# Substitutions in a nanobody against a tellurite resistance protein

The target, a tellurite resistance protein from Alphaproteobacteria, or possibly one domain of it: MSYVRWSRNVNSHKTPSNQRPEGLPDGVEPYRQSPVFTQDSVPDAFLQEHNTKDGVWAVIHVDSGKLFFEVPSTGTEKTLEAGDITVAEPVVPHRVEPIGAVSFWVEFWR

The starting nanobody: QVQLQESGGGLVQAGGSLRLSCAASGNISTISIMGWYRQAPGKEREFVAAIFRRGSTDYADSVKGRFTISRDNAKNTVYLQMNSLKPEDTAVYYCASDALKYWGQGTQVTVSS

Predicted complex (target, then binder):
Amino acid sequence: MSYVRWSRNVNSHKTPSNQRPEGLPDGVEPYRQSPVFTQDSVPDAFLQEHNTKDGVWAVIHVDSGKLFFEVPSTGTEKTLEAGDITVAEPVVPHRVEPIGAVSFWVEFWR
Amino acid sequence: QVQLQESGGGLVQAGGSLRLSCAASGNISTISIMGWYRQAPGKEREFVAAIFRRGSTDYADSVKGRFTISRDNAKNTVYLQMNSLKPEDTAVYYCASDALKYWGQGTQVTVSS
């Protein structure tokens, strides 16, 4: 098992993007937000290849610092900085790795 | 279990150059990112540079154009070439790997004016 499950949506005071992230199909909507993670609190499962369930997109938001994002099957490598987002597609294995002090959170869409 | 050992620190005049080395040993197959970090007295540790498994690199804005990270895979060693050094580069420099789980002991860099 390579995905992380969150118990339920937590009300967040994070400032969300005003724009729909690119790469999401029409008709999906956000339904859950993770807590904010740091280099010290990131789940071990995120550091290894993991994936969401079918029909679930993960939108990764970086609030500060730098976060490496990798999709081994496609060779995608990105360094996400403050204000950046990226979309992990359903079922596709991916991972992240902090590059230093970082704060980031995940918004799930279906 | 990864061991990291820094070397190459020292005292240098402003405008000078140093090259730091970080040798990795142990179970190094887990390493995806090798990075350099630094900590000046009374300041928090900050990111300096990283090199990724596929060879791409990233740098803190404060060092772009002056520092270059590189890797010799045959020696399992990562280097930080530091040119045009400034007094504000004075710090203990650390290498780290595996999502900041493994750290070297640090090497002191002192840049005199």

All structures and binding outcomes here were computed, and none was measured in an assay. Numbering runs sequentially along each chain rather than following an antibody scheme.

The site lay mostly on the target's strands and a neighbouring loop. Target Phe68 and Ile99 offered a hydrophobic patch, bordered by charged Lys66, Glu77, Arg95 and Glu97. The nanobody met it with all three binding loops (CDRs) and framework residues Tyr37 and Phe47. Each variant carried one substitution and was compared with its parent, the best design so far.

## 1. Serine 32 to histidine

The serine 32 to histidine substitution was predicted to enhance affinity. In CDR1, serine had hydrogen-bonded to target Arg95, whereas histidine lay against that residue. The broader surface of the ring probably outweighed the lost bond. This variant became the parent.

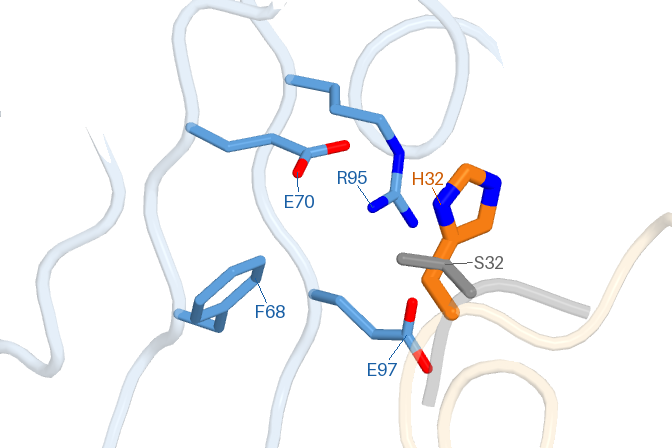
Serine 32 (gray) to histidine (orange), with target Phe68, Glu70, Arg95 and Glu97 in blue. In every panel, a dashed line is a polar contact in that particular model; the text follows the consensus of the predictions, so the two can differ.

## 2. Arginine 54 to isoleucine

Judged against the parent, arginine 54 to isoleucine greatly diminished predicted binding. This CDR2 arginine had formed a salt bridge with target Glu77 and a hydrogen bond to the target's Gly75 backbone. Isoleucine could supply neither, which may explain why no reliable complex emerged.

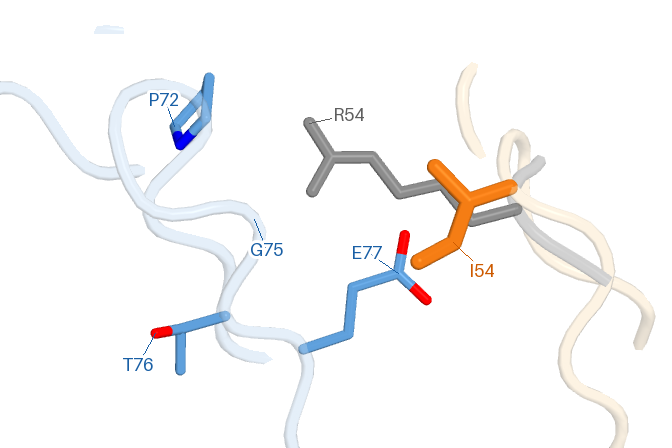
Arginine 54 to isoleucine, near target Pro72, Gly75 and Glu77.

## 3. Phenylalanine 52 to tyrosine

For phenylalanine 52 to tyrosine, the computed verdict was strongly destabilizing for binding. The CDR2 phenylalanine had rested on target Phe68 and Ile99, but the variant could not be placed with confidence. The added hydroxyl may have lacked room or a polar partner.

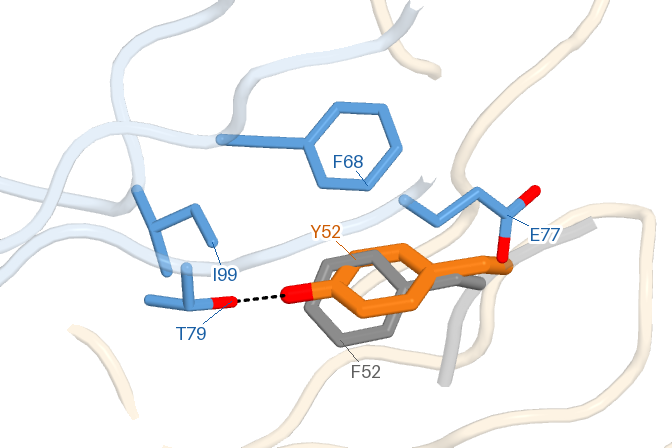
Phenylalanine 52 to tyrosine, near target Phe68, Glu77 and Ile99.

## 4. Aspartate 58 to tyrosine

In silico, the affinity of the aspartate 58 to tyrosine variant declined sharply. The CDR2 aspartate had paired with target Lys66, despite sitting near the like charge of target Glu81. Tyrosine gave no dependable binding mode, suggesting that the salt bridge, or a compact side chain, mattered more than relieving repulsion.

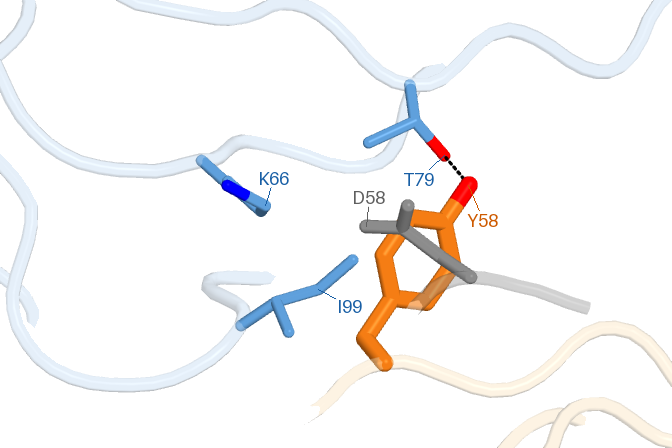
Aspartate 58 to tyrosine, near target Lys66, Thr79 and Ile99.

## 5. Tyrosine 102 to leucine

The tyrosine 102 to leucine variant was expected to bind about as well as its parent. Neither side chain at this CDR3 position touched the target consistently. Binder Leu100 gained contact with target Ile99, to no evident benefit, and the substitution was not kept.

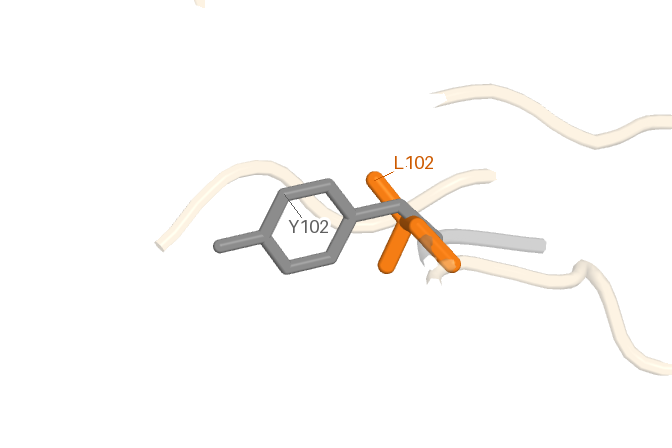
Tyrosine 102 to leucine, with no target residue near enough to draw.

## 6. Phenylalanine 52 to leucine

The phenylalanine 52 to leucine substitution reduced predicted affinity. Leucine kept contact with target Phe68 but lost Ile99, and the nanobody shifted. Binder Ile33 picked up target Ile99, while binder Tyr37 moved its backbone hydrogen bond and packing from there to target Gly100. Leucine seemed unable to span the patch.

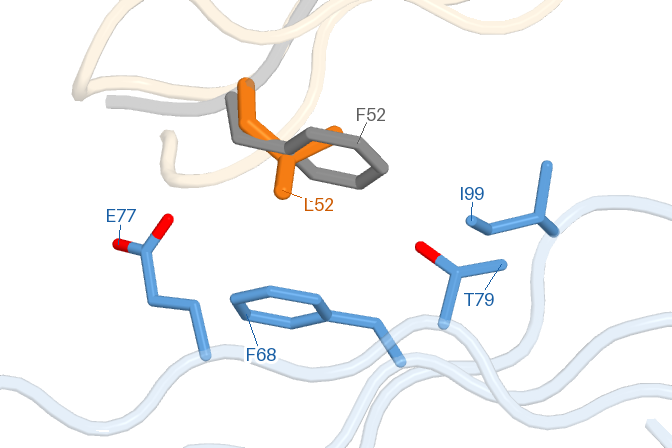
Phenylalanine 52 to leucine, near target Phe68, Thr79 and Ile99.

## 7. Histidine 32 to glutamate

Relative to the parent, histidine 32 to glutamate conferred much weaker modelled binding. Histidine had leaned on target Arg95, and a carboxylate might seem a natural partner for arginine. Yet no credible complex formed, perhaps because target Glu70 and Glu97 repelled the new charge.

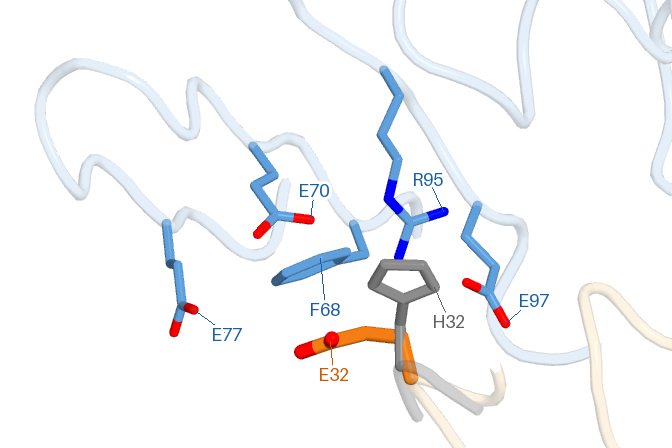
Histidine 32 to glutamate, near target Glu70, Arg95 and Glu97.

## 8. Serine 56 to glycine

For serine 56 to glycine, the predicted verdict was stabilizing for binding. Both residues only grazed target Glu77. Elsewhere, binder Asp58 gained contact with target Thr79 and binder Leu100 with target Ile99, while binder Arg54 lost its hydrogen bond to target Gly75. Glycine's backbone freedom may have let CDR2 settle better. This variant became the parent, carrying His32 and Gly56.

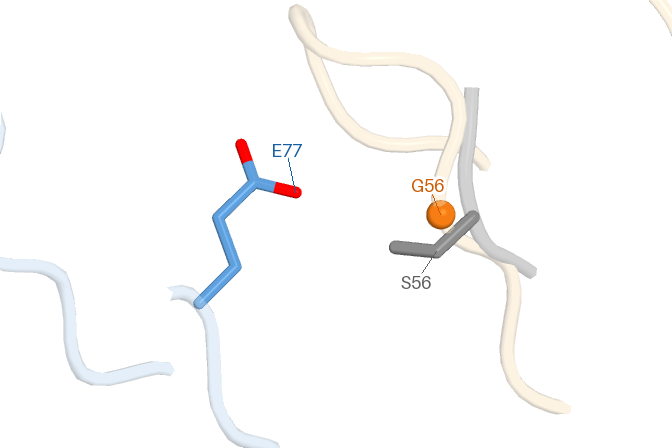
Serine 56 to glycine, near target Glu77.

## 9. Phenylalanine 52 to leucine, with Gly56

In silico, phenylalanine 52 to leucine lowered affinity relative to the new parent. Phenylalanine now touched target Phe68, Glu77 and Ile99, while leucine reached only Phe68. Binder Ile33 and Tyr37 changed partners as in variant 6, and binder Asp58 lost target Thr79. Gly56 apparently did not make the ring dispensable.

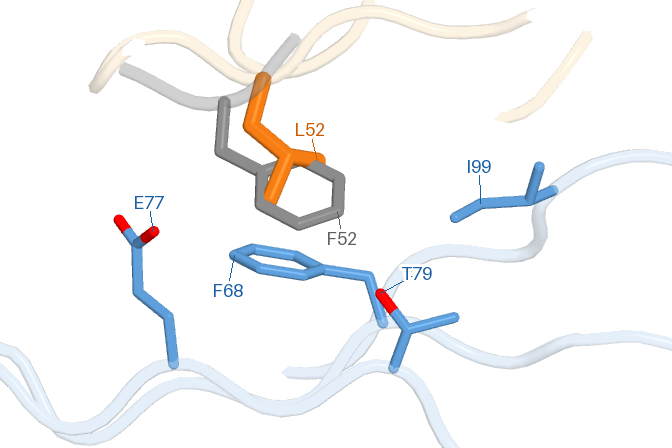
Phenylalanine 52 to leucine, near target Phe68, Glu77 and Ile99.

## 10. Histidine 32 to glutamate, with Gly56

The histidine 32 to glutamate variant was expected to bind far more weakly. In this parent, histidine hydrogen-bonded to target Glu70 and Arg95 while still lying against the arginine. Glutamate again left the placement uncertain, consistent with a clash of charges beside target Glu70.

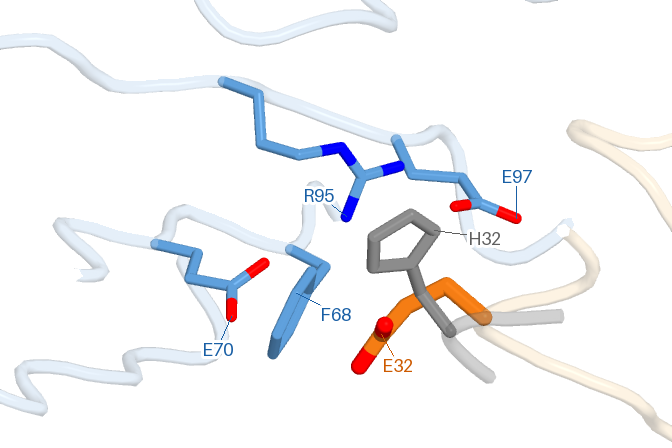
Histidine 32 to glutamate, near target Phe68, Glu70, Arg95 and Glu97.

## 11. Leucine 100 to histidine

The leucine 100 to histidine substitution greatly reduced predicted affinity. The CDR3 leucine had covered target Ile99 and Gly100. Histidine touched Gly100 and hydrogen-bonded to its backbone but lost Ile99, and binder Tyr37 also moved from target Ile99 to Gly100. The new bond seemed a poor trade for hydrophobic packing.

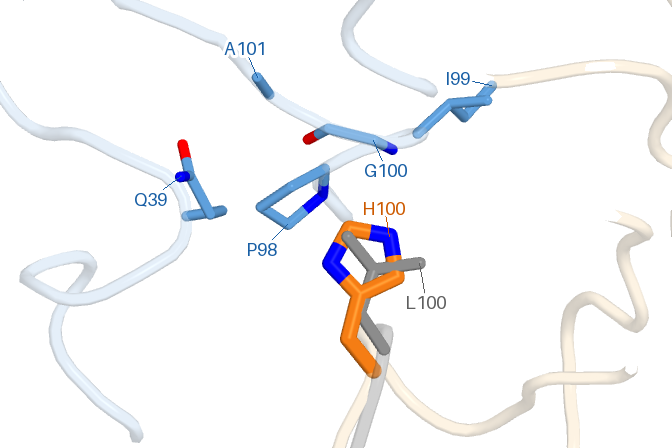
Leucine 100 to histidine, near target Gln39, Ile99 and Gly100.

## 12. Leucine 100 to glutamate

Judged against the parent, leucine 100 to glutamate severely diminished computed binding. No trustworthy complex was found. Burying a charge where leucine had met target Ile99 and Gly100 would probably have been costly.

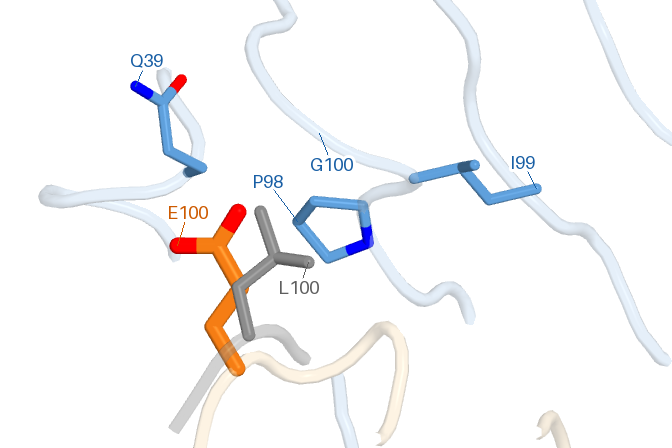
Leucine 100 to glutamate, near target Gln39, Pro98, Ile99 and Gly100.

## 13. Phenylalanine 52 to valine

For phenylalanine 52 to valine, the modelled verdict was destabilizing for binding. Valine retained target Phe68 but lost Glu77 and Ile99, and the surrounding contacts changed as in variant 9. Hydrophobicity without the ring's reach appeared insufficient.

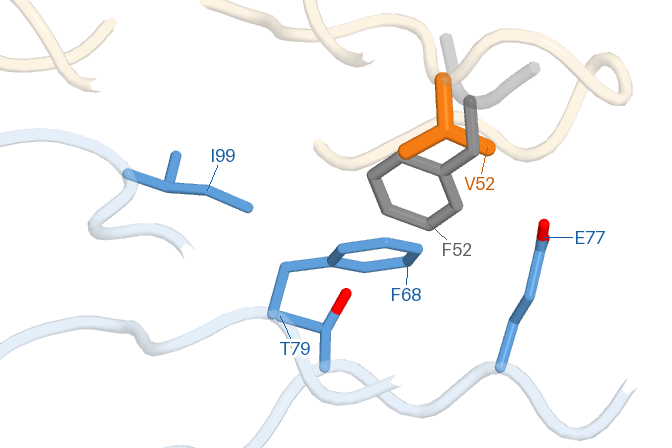
Phenylalanine 52 to valine, near target Phe68, Glu77 and Ile99.

## 14. Phenylalanine 52 to isoleucine

In silico, the affinity of the phenylalanine 52 to isoleucine variant fell steeply. Isoleucine also kept only target Phe68, with the same knock-on changes at binder Ile33, Tyr37 and Asp58. The contacts did not explain why it fared worse than leucine or valine.

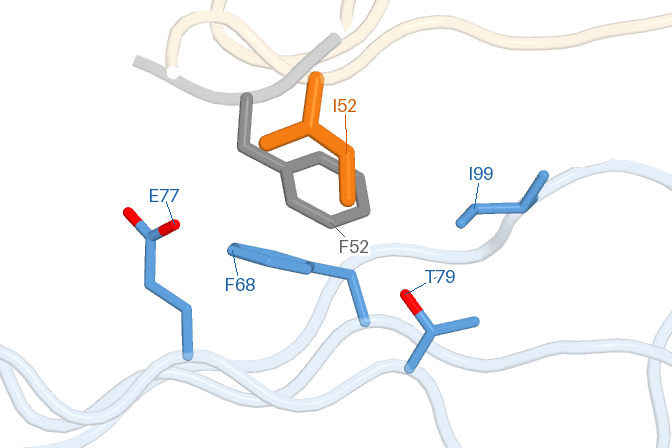
Phenylalanine 52 to isoleucine, near target Phe68, Thr79 and Ile99.

## 15. Leucine 100 to proline

The leucine 100 to proline variant was expected to bind much more poorly, and its position on the target was unresolved. Although nonpolar, proline may have been too short to cover target Ile99 and Gly100, or may have distorted CDR3.

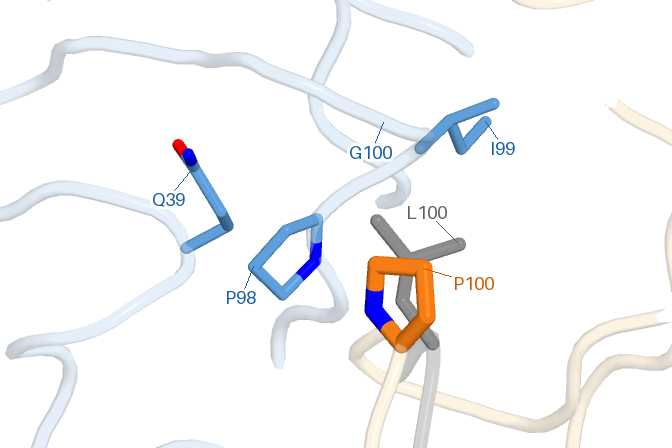
Leucine 100 to proline, near target Pro98, Ile99 and Gly100.

## 16. Tyrosine 59 to aspartate

The tyrosine 59 to aspartate substitution was roughly neutral for predicted affinity. Both CDR2 residues only brushed target Lys66, so the added charge gained no salt bridge. The parent was retained.

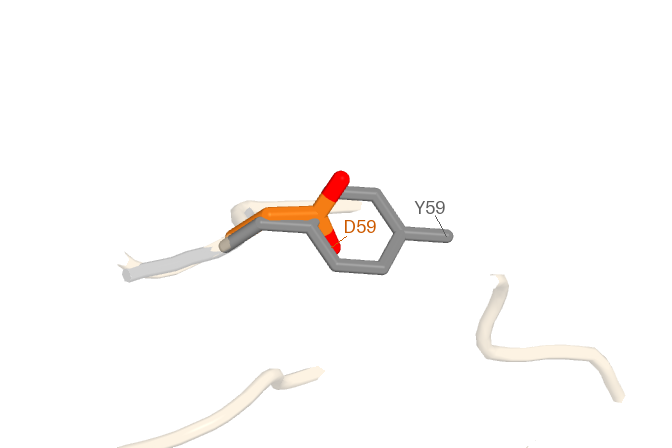
Tyrosine 59 to aspartate, with no target residue close enough to show.

## 17. Aspartate 58 to histidine

Compared with the parent, aspartate 58 to histidine conferred far weaker predicted binding. Aspartate had paired with target Lys66 and touched Thr79. Like tyrosine, histidine replaced the negative charge with a bulkier ring and gave no convincing complex, again suggesting a need for a small acidic residue.

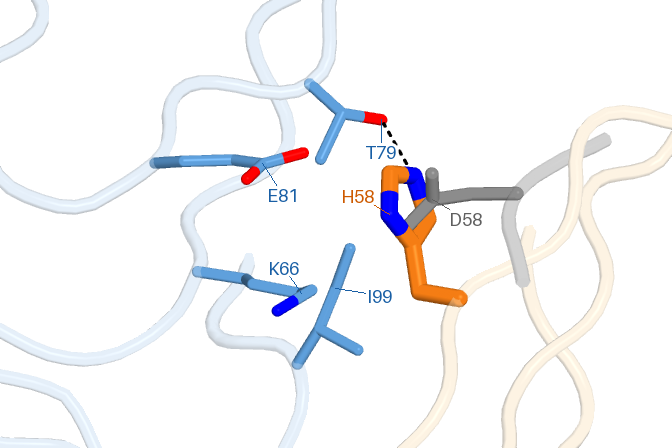
Aspartate 58 to histidine, near target Lys66, Thr79 and Glu81.

## 18. Tyrosine 59 to isoleucine

For tyrosine 59 to isoleucine, the computed verdict was about neutral for binding. The faint contact with target Lys66 disappeared, suggesting that it had contributed little. The parent was retained.

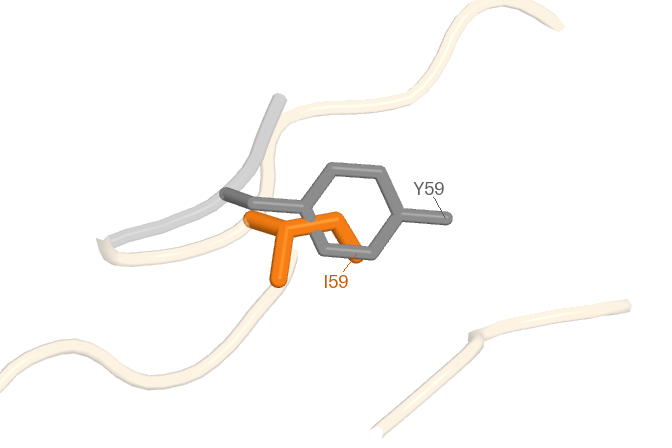
Tyrosine 59 to isoleucine, with no target residue near enough to draw.

## The overall best design

Variant 8 combined serine 32 to histidine with serine 56 to glycine. It was predicted to bind far better than the starting nanobody, although its modelled interface carried only moderate confidence.

Its sequence: QVQLQESGGGLVQAGGSLRLSCAASGNISTIHIMGWYRQAPGKEREFVAAIFRRGGTDYADSVKGRFTISRDNAKNTVYLQMNSLKPEDTAVYYCASDALKYWGQGTQVTVSS

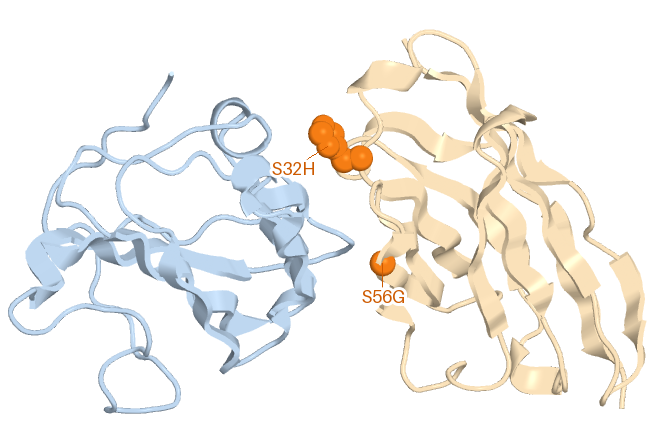
The whole final complex, with the target pale blue, the binder pale orange and the side chains that differ from the start as orange spheres.

## What the predictions favored against this target

At the centre, the predictions favored hydrophobic coverage of target Phe68 and Ile99. Binder Phe52 spanned both, and neither tyrosine nor an aliphatic residue matched it. Binder Leu100 covered target Ile99 and Gly100, where histidine, glutamate and proline all fared much worse. Binder Ile33, Tyr37, Phe47 and Ala99 supported the interface but were never varied.

Around this core, the predictions favored complementary polar groups: binder His32 between target Glu70 and Arg95, binder Asp58 opposite target Lys66, and binder Arg54, which finally formed a salt bridge with target Glu70 and a hydrogen bond to the target's Pro72 backbone. Glycine at binder position 56 seemed to help indirectly, while the substitutions at 59 and 102 mattered little. The changes to avoid were an acid at binder position 32, loss of the charged side chains at 54 and 58, and substitutions that gave up contact with target Ile99.